# Interface mutations in a minibinder designed against YlmH

A proline in a helix of YlmH, an RNA-binding protein from Bacillales, offered a nonpolar ring around which a 63-residue minibinder gathered several hydrophobic side chains. Every structure and binding effect described here was computed rather than measured.

Target sequence, possibly a single domain: MSVYQHFRVEERPFIDTVLDWKEGVLTRYQPKCSDFLDPRQQDIIRHLLPNHDDVQLIFNGGYEQAERKRAILLPPYFSLGENDFNIVLFEIHYPKKFAQLSHPELLGALTGLGLVRDKFGDLLFHHDRVQFLAAKEIADFVQMNLTSVGRVKVSCDMIALSELVHTAEEWEESDGTVSSLRLDAVLSEIYRLPRSKAAAYIENGAVKVNWKRIEKPAYDLLAGDHLSLRGHGRSKVNGIYGTTKKGKQRIKYSHLK

Starting binder: MRDYFRKEFDDFDDLKNYYGLDGAKFYFDKEERGEATYSLEFNGRKFDLYYSYREPKWWIEER

Modelled complex:
Amino acid sequence: MSVYQHFRVEERPFIDTVLDWKEGVLTRYQPKCSDFLDPRQQDIIRHLLPNHDDVQLIFNGGYEQAERKRAILLPPYFSLGENDFNIVLFEIHYPKKFAQLSHPELLGALTGLGLVRDKFGDLLFHHDRVQFLAAKEIADFVQMNLTSVGRVKVSCDMIALSELVHTAEEWEESDGTVSSLRLDAVLSEIYRLPRSKAAAYIENGAVKVNWKRIEKPAYDLLAGDHLSLRGHGRSKVNGIYGTTKKGKQRIKYSHLK
Amino acid sequence: MRDYFRKEFDDFDDLKNYYGLDGAKFYFDKEERGEATYSLEFNGRKFDLYYSYREPKWWIEER
Repeated sequence: MSVYQHFRVEERPFIDTVLDWKEGVLTRYQPKCSDFLDPRQQDIIRHLLPNHDDVQLIFNGGYEQAERKRAILLPPYFSLGENDFNIVLFEIHYPKKFAQLSHPELLGALTGLGLVRDKFGDLLFHHDRVQFLAAKEIADFVQMNLTSVGRVKVSCDMIALSELVHTAEEWEESDGTVSSLRLDAVLSEIYRLPRSKAAAYIENGAVKVNWKRIEKPAYDLLAGDHLSLRGHGRSKVNGIYGTTKKGKQRIKYSHLK
Repeated sequence: MRDYFRKEFDDFDDLKNYYGLDGAKFYFDKEERGEATYSLEFNGRKFDLYYSYREPKWWIEER
């Protein structure tokens, strides 16, 4: 059975990278700390390291509900010290009465410093407060050089992780069955729509799978895929757990409340 | 001939200027698999905005 069996072909370079990290940790007996990983990359690593008897796997994104997280791969019998994830929290200062900041403007400003997105964790917007998480190794550079976001002059200060603000997202997990893992069939189950209506939404460009618009109702879904339907919210296929006596597939999925 | 080319930008502000989106409100959808996605409605028109970390590039699609 190939290590790639449950993954898309475009994911193979990251899978190879994780396998290299695992070998390096075992041969050098030194921890490996990744950059910030998105939720799909985290799922890939968990699949590749399902047992901690060889290499321990721990994630941290700066707060419990973080989407983007650094991973530490540890040799057997190692333990983490305080601050081993090297995550810092910034608060952005700007003229709040006269300006608003947006997520793509902040993302554009951070990457415009010549840093890759993977050096940053979640970007956090709560009322008029704007924060972001960053790798400690680039913190001084960011504080010195982040002087504008879009047209707005800003400054940022490194603050304690305990001062983090966010709107908590709540996911509700459910069980269901589908005739197939086709996008139209799965949307029909998750959103309680007639299958023809789910197909119409897909064909009209209202549906995204892993942030890409998919217009093919027959598109096949995998465990870990994220879905969005405009006007109906986000969902996730958590897992596929066998078949019923009638040959339908059992799925576990989540819907954002 | 199939035309799969899209207008791509290195700088988000350039994209906004090109499409006249100054003052638009952007709604963050998700970041996953090397992409950030956003939605917006501006002057009665609906758009999806994308940023790919791997290239890196910004682009937009009207619906």

That proline, target Pro104, lay against binder Phe12, Phe26, Tyr38, Leu49 and Trp58. Each candidate was made from the template, meaning the best design up to that point, and compared with it.

## 1. E31Q

Against the target, the E31Q candidate was predicted to perform far worse than the template. Glu31, in the binder's first strand, had formed a salt bridge with target Arg117, and with glutamine there the binder could not be placed reliably. Because glutamine is similar in size but neutral, the loss of charge was the probable cause.

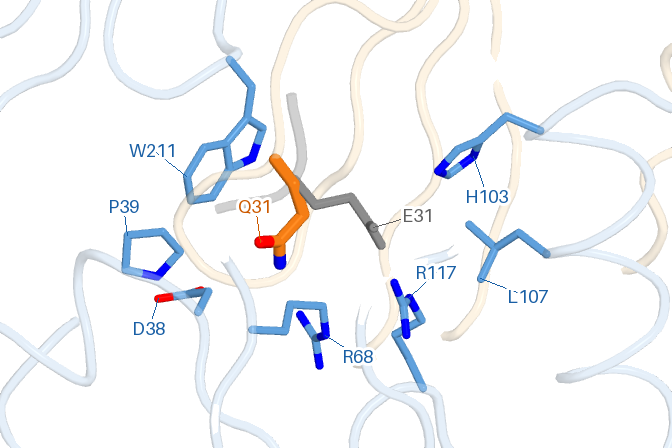
E31Q is laid onto the template's pose, with the old side chain gray, the new one orange and target residues, including Arg68, His103 and Arg117, blue. Only one of the repeated predictions is pictured each time, with dashes for its possible hydrogen bonds; some don't hold up in repeat predictions, and the text doesn't count them.

## 2. E31L/R33G

The computed outcome of E31L/R33G was a large loss of binding. Leucine could not keep the salt bridge to target Arg117, while glycine removed a loop side chain that had rested on target Arg40 despite their like charges. No dependable binding geometry emerged. Losing Glu31 may have sufficed, so the effect of R33G remained unknown.

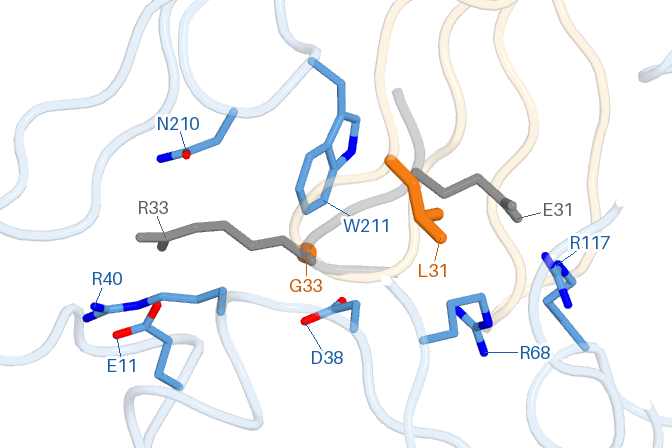
E31L/R33G is superimposed on the template's pose near target Asp38, Arg40 and Arg117.

## 3. F26L

For the binder carrying F26L, the modelled association with the target was on par with the template. At this loop position, leucine lay against target Pro104 as phenylalanine had, suggesting that an aromatic ring was dispensable. A few contacts changed elsewhere, and the mutation was not kept.

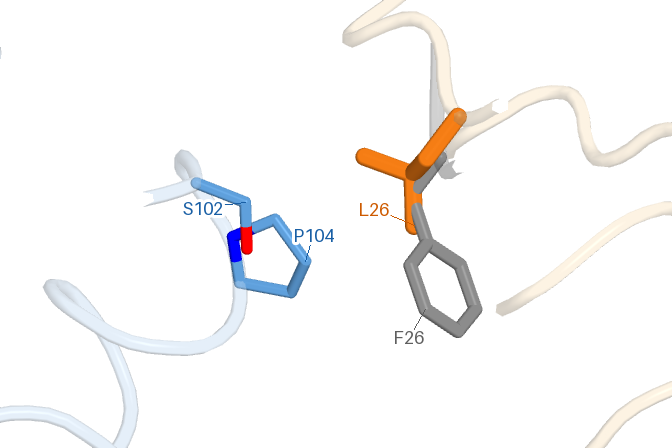
F26L is shown beside target Ser102 and Pro104.

## 4. K30Y

The K30Y candidate's engagement with the target was predicted to intensify. Lys30, in the binder's first strand, had only grazed target Arg234, whereas tyrosine packed against target Trp211. Binder Asp48 also gained a salt bridge with target Arg213. Trading a positive charge near an arginine for contact between aromatic rings plausibly explained the gain, and this candidate became the template.

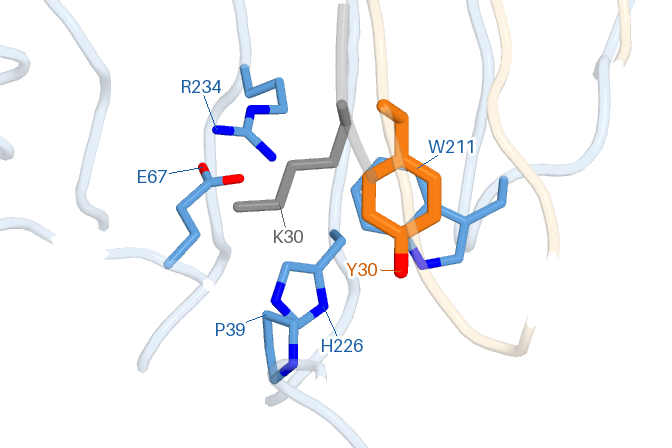
K30Y is shown with target Glu67, Trp211 and Arg234.

## 5. D29E

The D29E candidate performed on par with the template in the predictions. Both aspartate and the longer glutamate at this first-strand position merely brushed target Arg234, so the extra reach apparently added nothing. The binder kept Asp29.

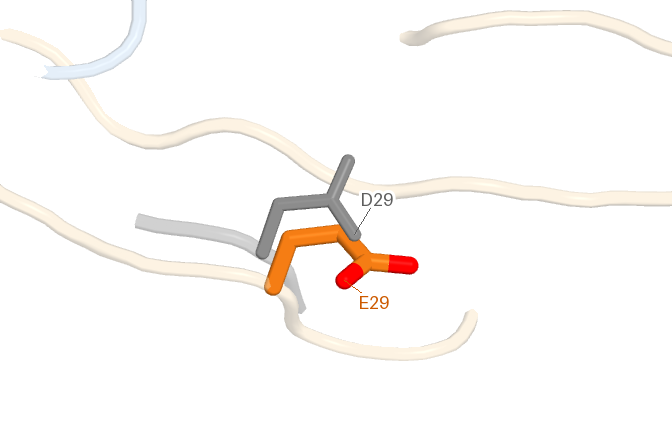
D29E is shown with no target residue near enough to be drawn.

## 6. Y50Q

The predicted outcome of Y50Q was a loss of binding. Tyr50, in the binder's third strand, had made glancing contact with target Lys208 and Arg213, and glutamine retained only the touch on Arg213. Such marginal contacts did not explain the result. Tyr50 stayed.

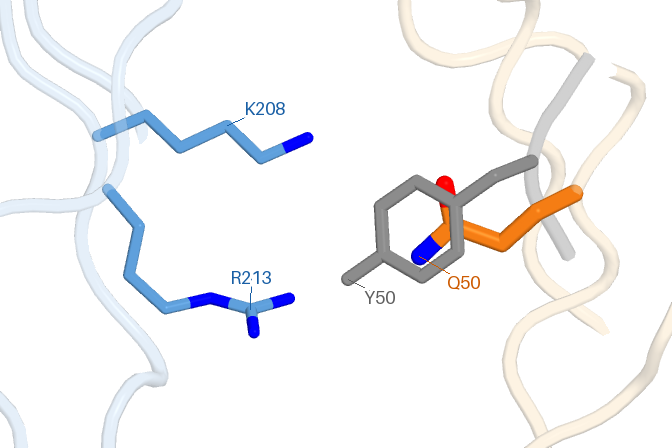
Y50Q is shown near target Lys208 and Arg213.

## 7. D13Y/K46E

For the binder carrying D13Y/K46E, the computed association was favored over that of the template. Asp13, in the binder's first helix, had sat near the like charge of target Glu105. Tyrosine instead packed against target Glu105, Gly108 and Gly150 and hydrogen-bonded to the backbones of Glu105 and Gly150. Glycines leave backbone exposed, which can let a flat ring approach closely.

In the third strand, binder position 46 went from no persistent contact to a faint one with target Arg230. The contacts pointed to D13Y, but neither mutation was tested alone. Both were carried forward.

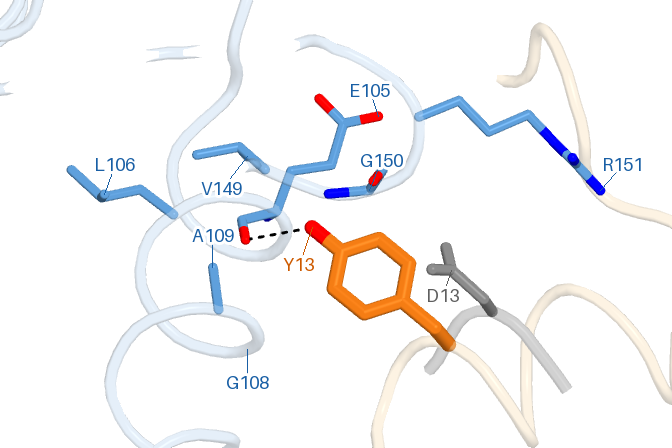
D13Y is shown among target Glu105, Gly108 and Gly150.

## 8. E32R/E46L

With E32R/E46L, engagement was predicted to fade sharply. Glu32, in the binder's first strand, had nestled against target Asp38, Pro39 and Arg40, whereas arginine lay on target Trp211. Binder Arg33 lost its packing on Arg40 and paired with target Glu10. Leucine at binder position 46 skimmed target Arg230, as glutamate had. Added positive charge near Arg40 may have been responsible, although E32R was not isolated. Neither mutation was kept.

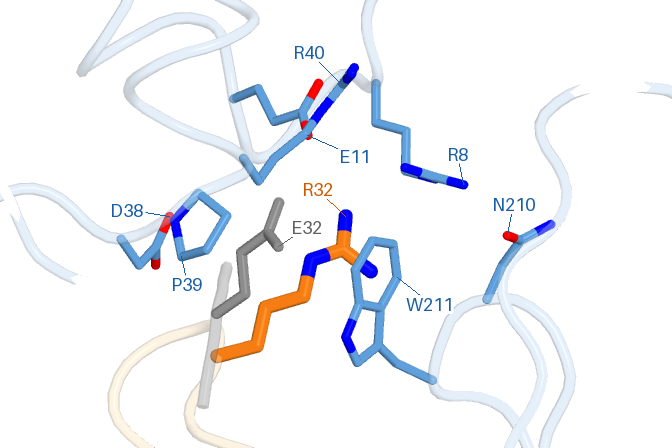
E32R is shown with target Asp38, Pro39, Arg40 and Trp211.

## 9. L40V/Y53F

Against the target, the L40V/Y53F candidate was computed to perform worse than the template. In the binder's second strand, valine gave up leucine's light touch on target Arg230. At loop position 53, phenylalanine lost tyrosine's hydrogen bond to target Arg68, stayed against Arg117 and reached Leu107. The loss could not be assigned to either mutation, and both were dropped.

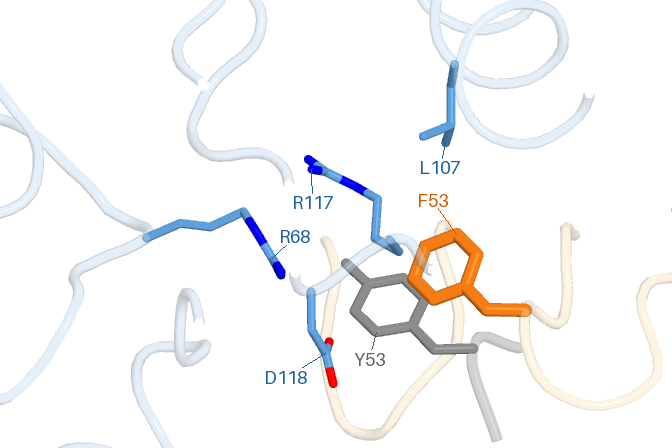
Y53F is shown with target Arg68, Leu107 and Arg117.

## 10. F26T

The modelled outcome of F26T was a large loss of binding. Threonine still touched target Pro104, but binder Tyr13 lost its hydrogen bonds to the target backbone and its packing on Glu105. Since leucine had been tolerated in an earlier template, position 26 seemed to need nonpolar bulk that the small, polar threonine lacked. Phe26 was retained.

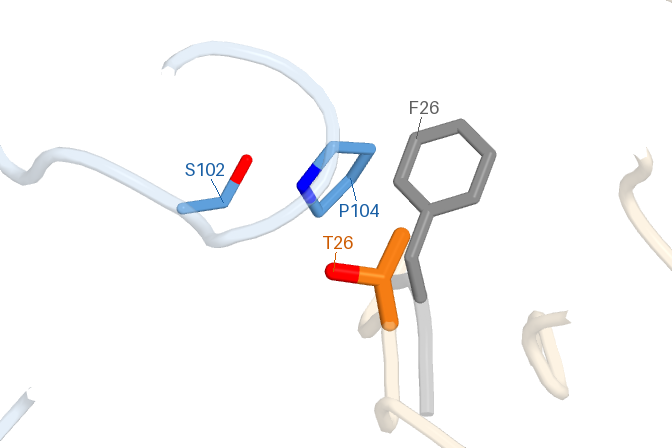
F26T is shown beside target Ser102 and Pro104.

## 11. Y38I

For the binder carrying Y38I, predicted association was strongly disfavored relative to the template. Tyr38, in the binder's second strand, had hydrogen-bonded to target His103 and packed against both His103 and Pro104. Isoleucine reached only the proline, suggesting that the histidine contact mattered, whether through the ring, the hydroxyl or both. The template was unchanged.

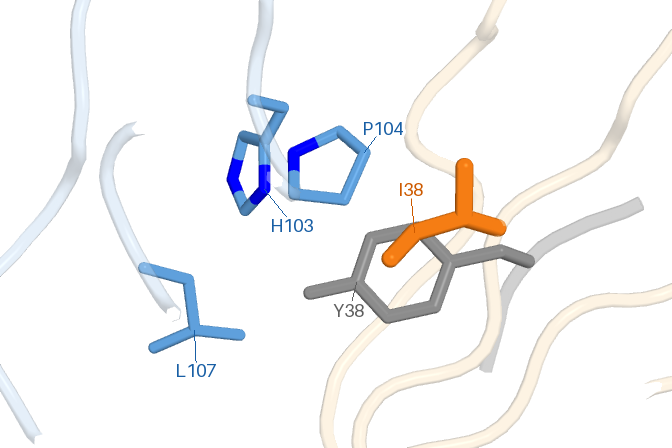
Y38I is shown with target His103, Pro104 and Leu107.

## 12. Y53T

The Y53T candidate's engagement was predicted to strengthen. Threonine kept the loop's contact with target Arg117 but gave up the hydrogen bond to target Arg68. That bond therefore appeared dispensable, making its absence a poor explanation for candidate 9. A smaller side chain may have suited the loop, but the contacts did not account for the gain. Y53T entered the template.

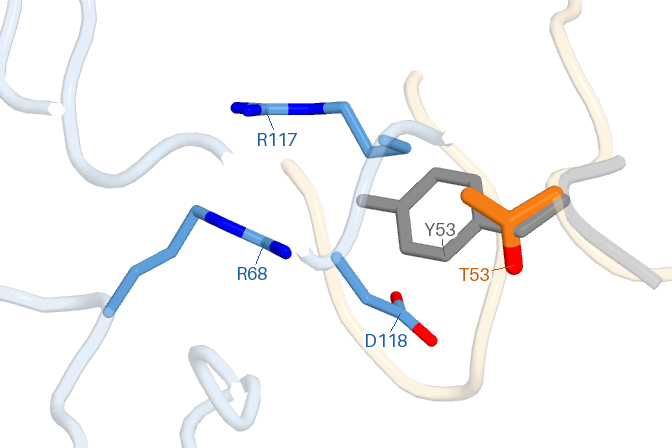
Y53T is shown near target Arg68, Arg117 and Asp118.

## 13. W58M

The W58M candidate was modelled as binding worse than the template. Trp58, in the binder's fourth strand, had covered target Pro104 and Leu107, while methionine found no lasting contact. The binder shifted, and its Tyr13 lost contact with target Glu105 and Gly108. The broad indole ring probably helped seat the binder, and Trp58 was kept.

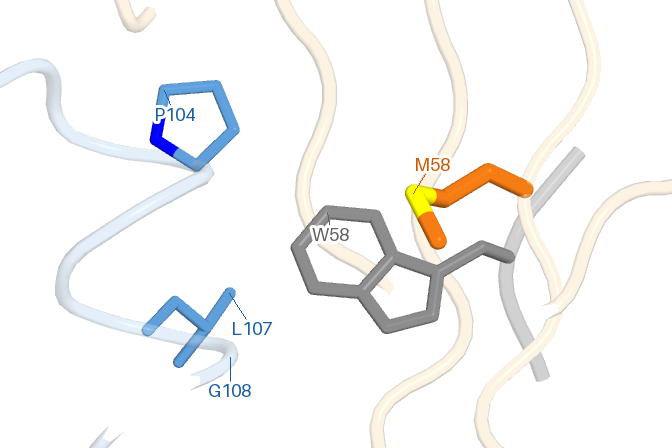
W58M is shown with target Pro104, Leu107 and Gly108.

## 14. Y13I/E31R

The computed outcome of Y13I/E31R was a large loss of binding. In the template, Tyr13 had hydrogen-bonded to the target backbone, and Glu31 had formed salt bridges with target Arg68 and Arg117. The candidate yielded no trustworthy complex and was discarded. Reversing the charge beside these arginines was a likely cause, consistent with the other Glu31 replacements, but losing the tyrosine may also have contributed.

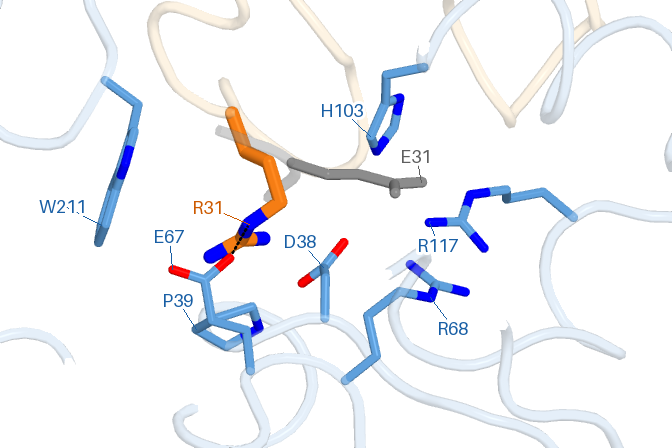
E31R is overlaid on the template's pose near target Glu67, Arg68 and Arg117.

## 15. F12L

For the binder carrying F12L, modelled association was disfavored relative to the template. Phe12, in the binder's first helix, had spanned target Pro104 and Glu105, whereas leucine met only Pro104. Neighboring Tyr13 also lost its hold on target Glu105 and Gly108, suggesting that the phenylalanine helped position it. The mutation was not adopted.

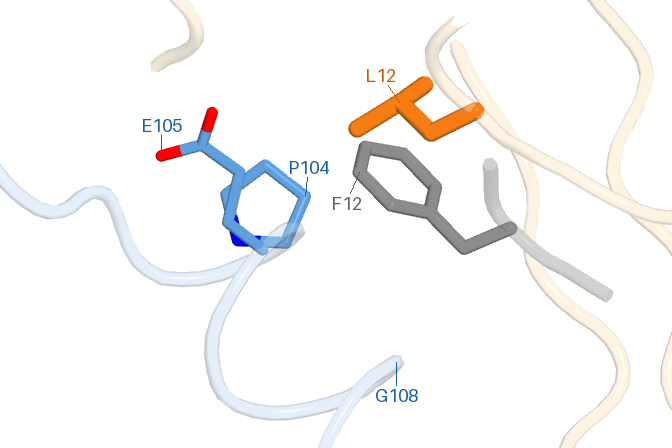
F12L is shown with target Pro104, Glu105 and Gly108.

## The final design and the target's preferences

The best design was candidate 12, which carried D13Y/K30Y/K46E/Y53T. It was predicted to bind far better than the starting binder, and its interface was modelled with confidence.

Final binder: MRDYFRKEFDDFYDLKNYYGLDGAKFYFDYEERGEATYSLEFNGREFDLYYSTREPKWWIEER

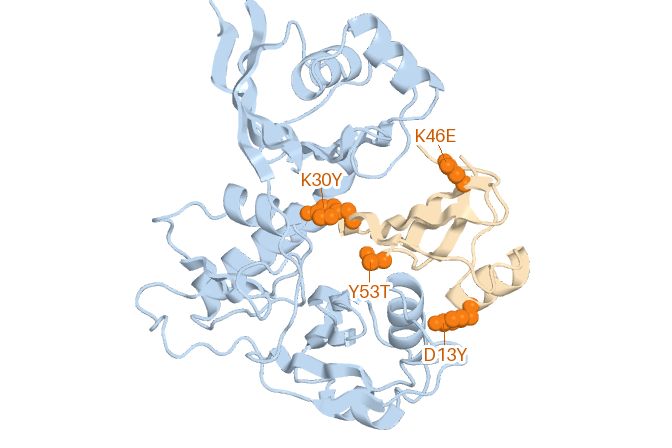
The whole final complex is shown with the target pale blue, the binder pale orange and the side chains of D13Y/K30Y/K46E/Y53T as orange spheres.

The predictions favored large hydrophobic side chains around target Pro104: binder Phe12, Trp58, phenylalanine or leucine at position 26, and Tyr38, which also hydrogen-bonded to target His103. They also favored a negative charge at binder position 31, facing target Arg68 and Arg117, since every candidate without it lacked a reliable pose. Around this core, they preferred tyrosine at position 30 against target Trp211 and threonine at position 53 beside target Arg117. Binder Tyr13, against target Gly108 and Gly150, was favored too, though it was introduced only together with K46E.

The predictions argued against neutralizing or reversing binder Glu31, replacing the aromatic rings at positions 12, 38, 50 and 58 with the smaller residues tried, and placing a small polar residue at position 26. With less certainty, they also disfavored a positive charge at binder position 32, near target Arg40.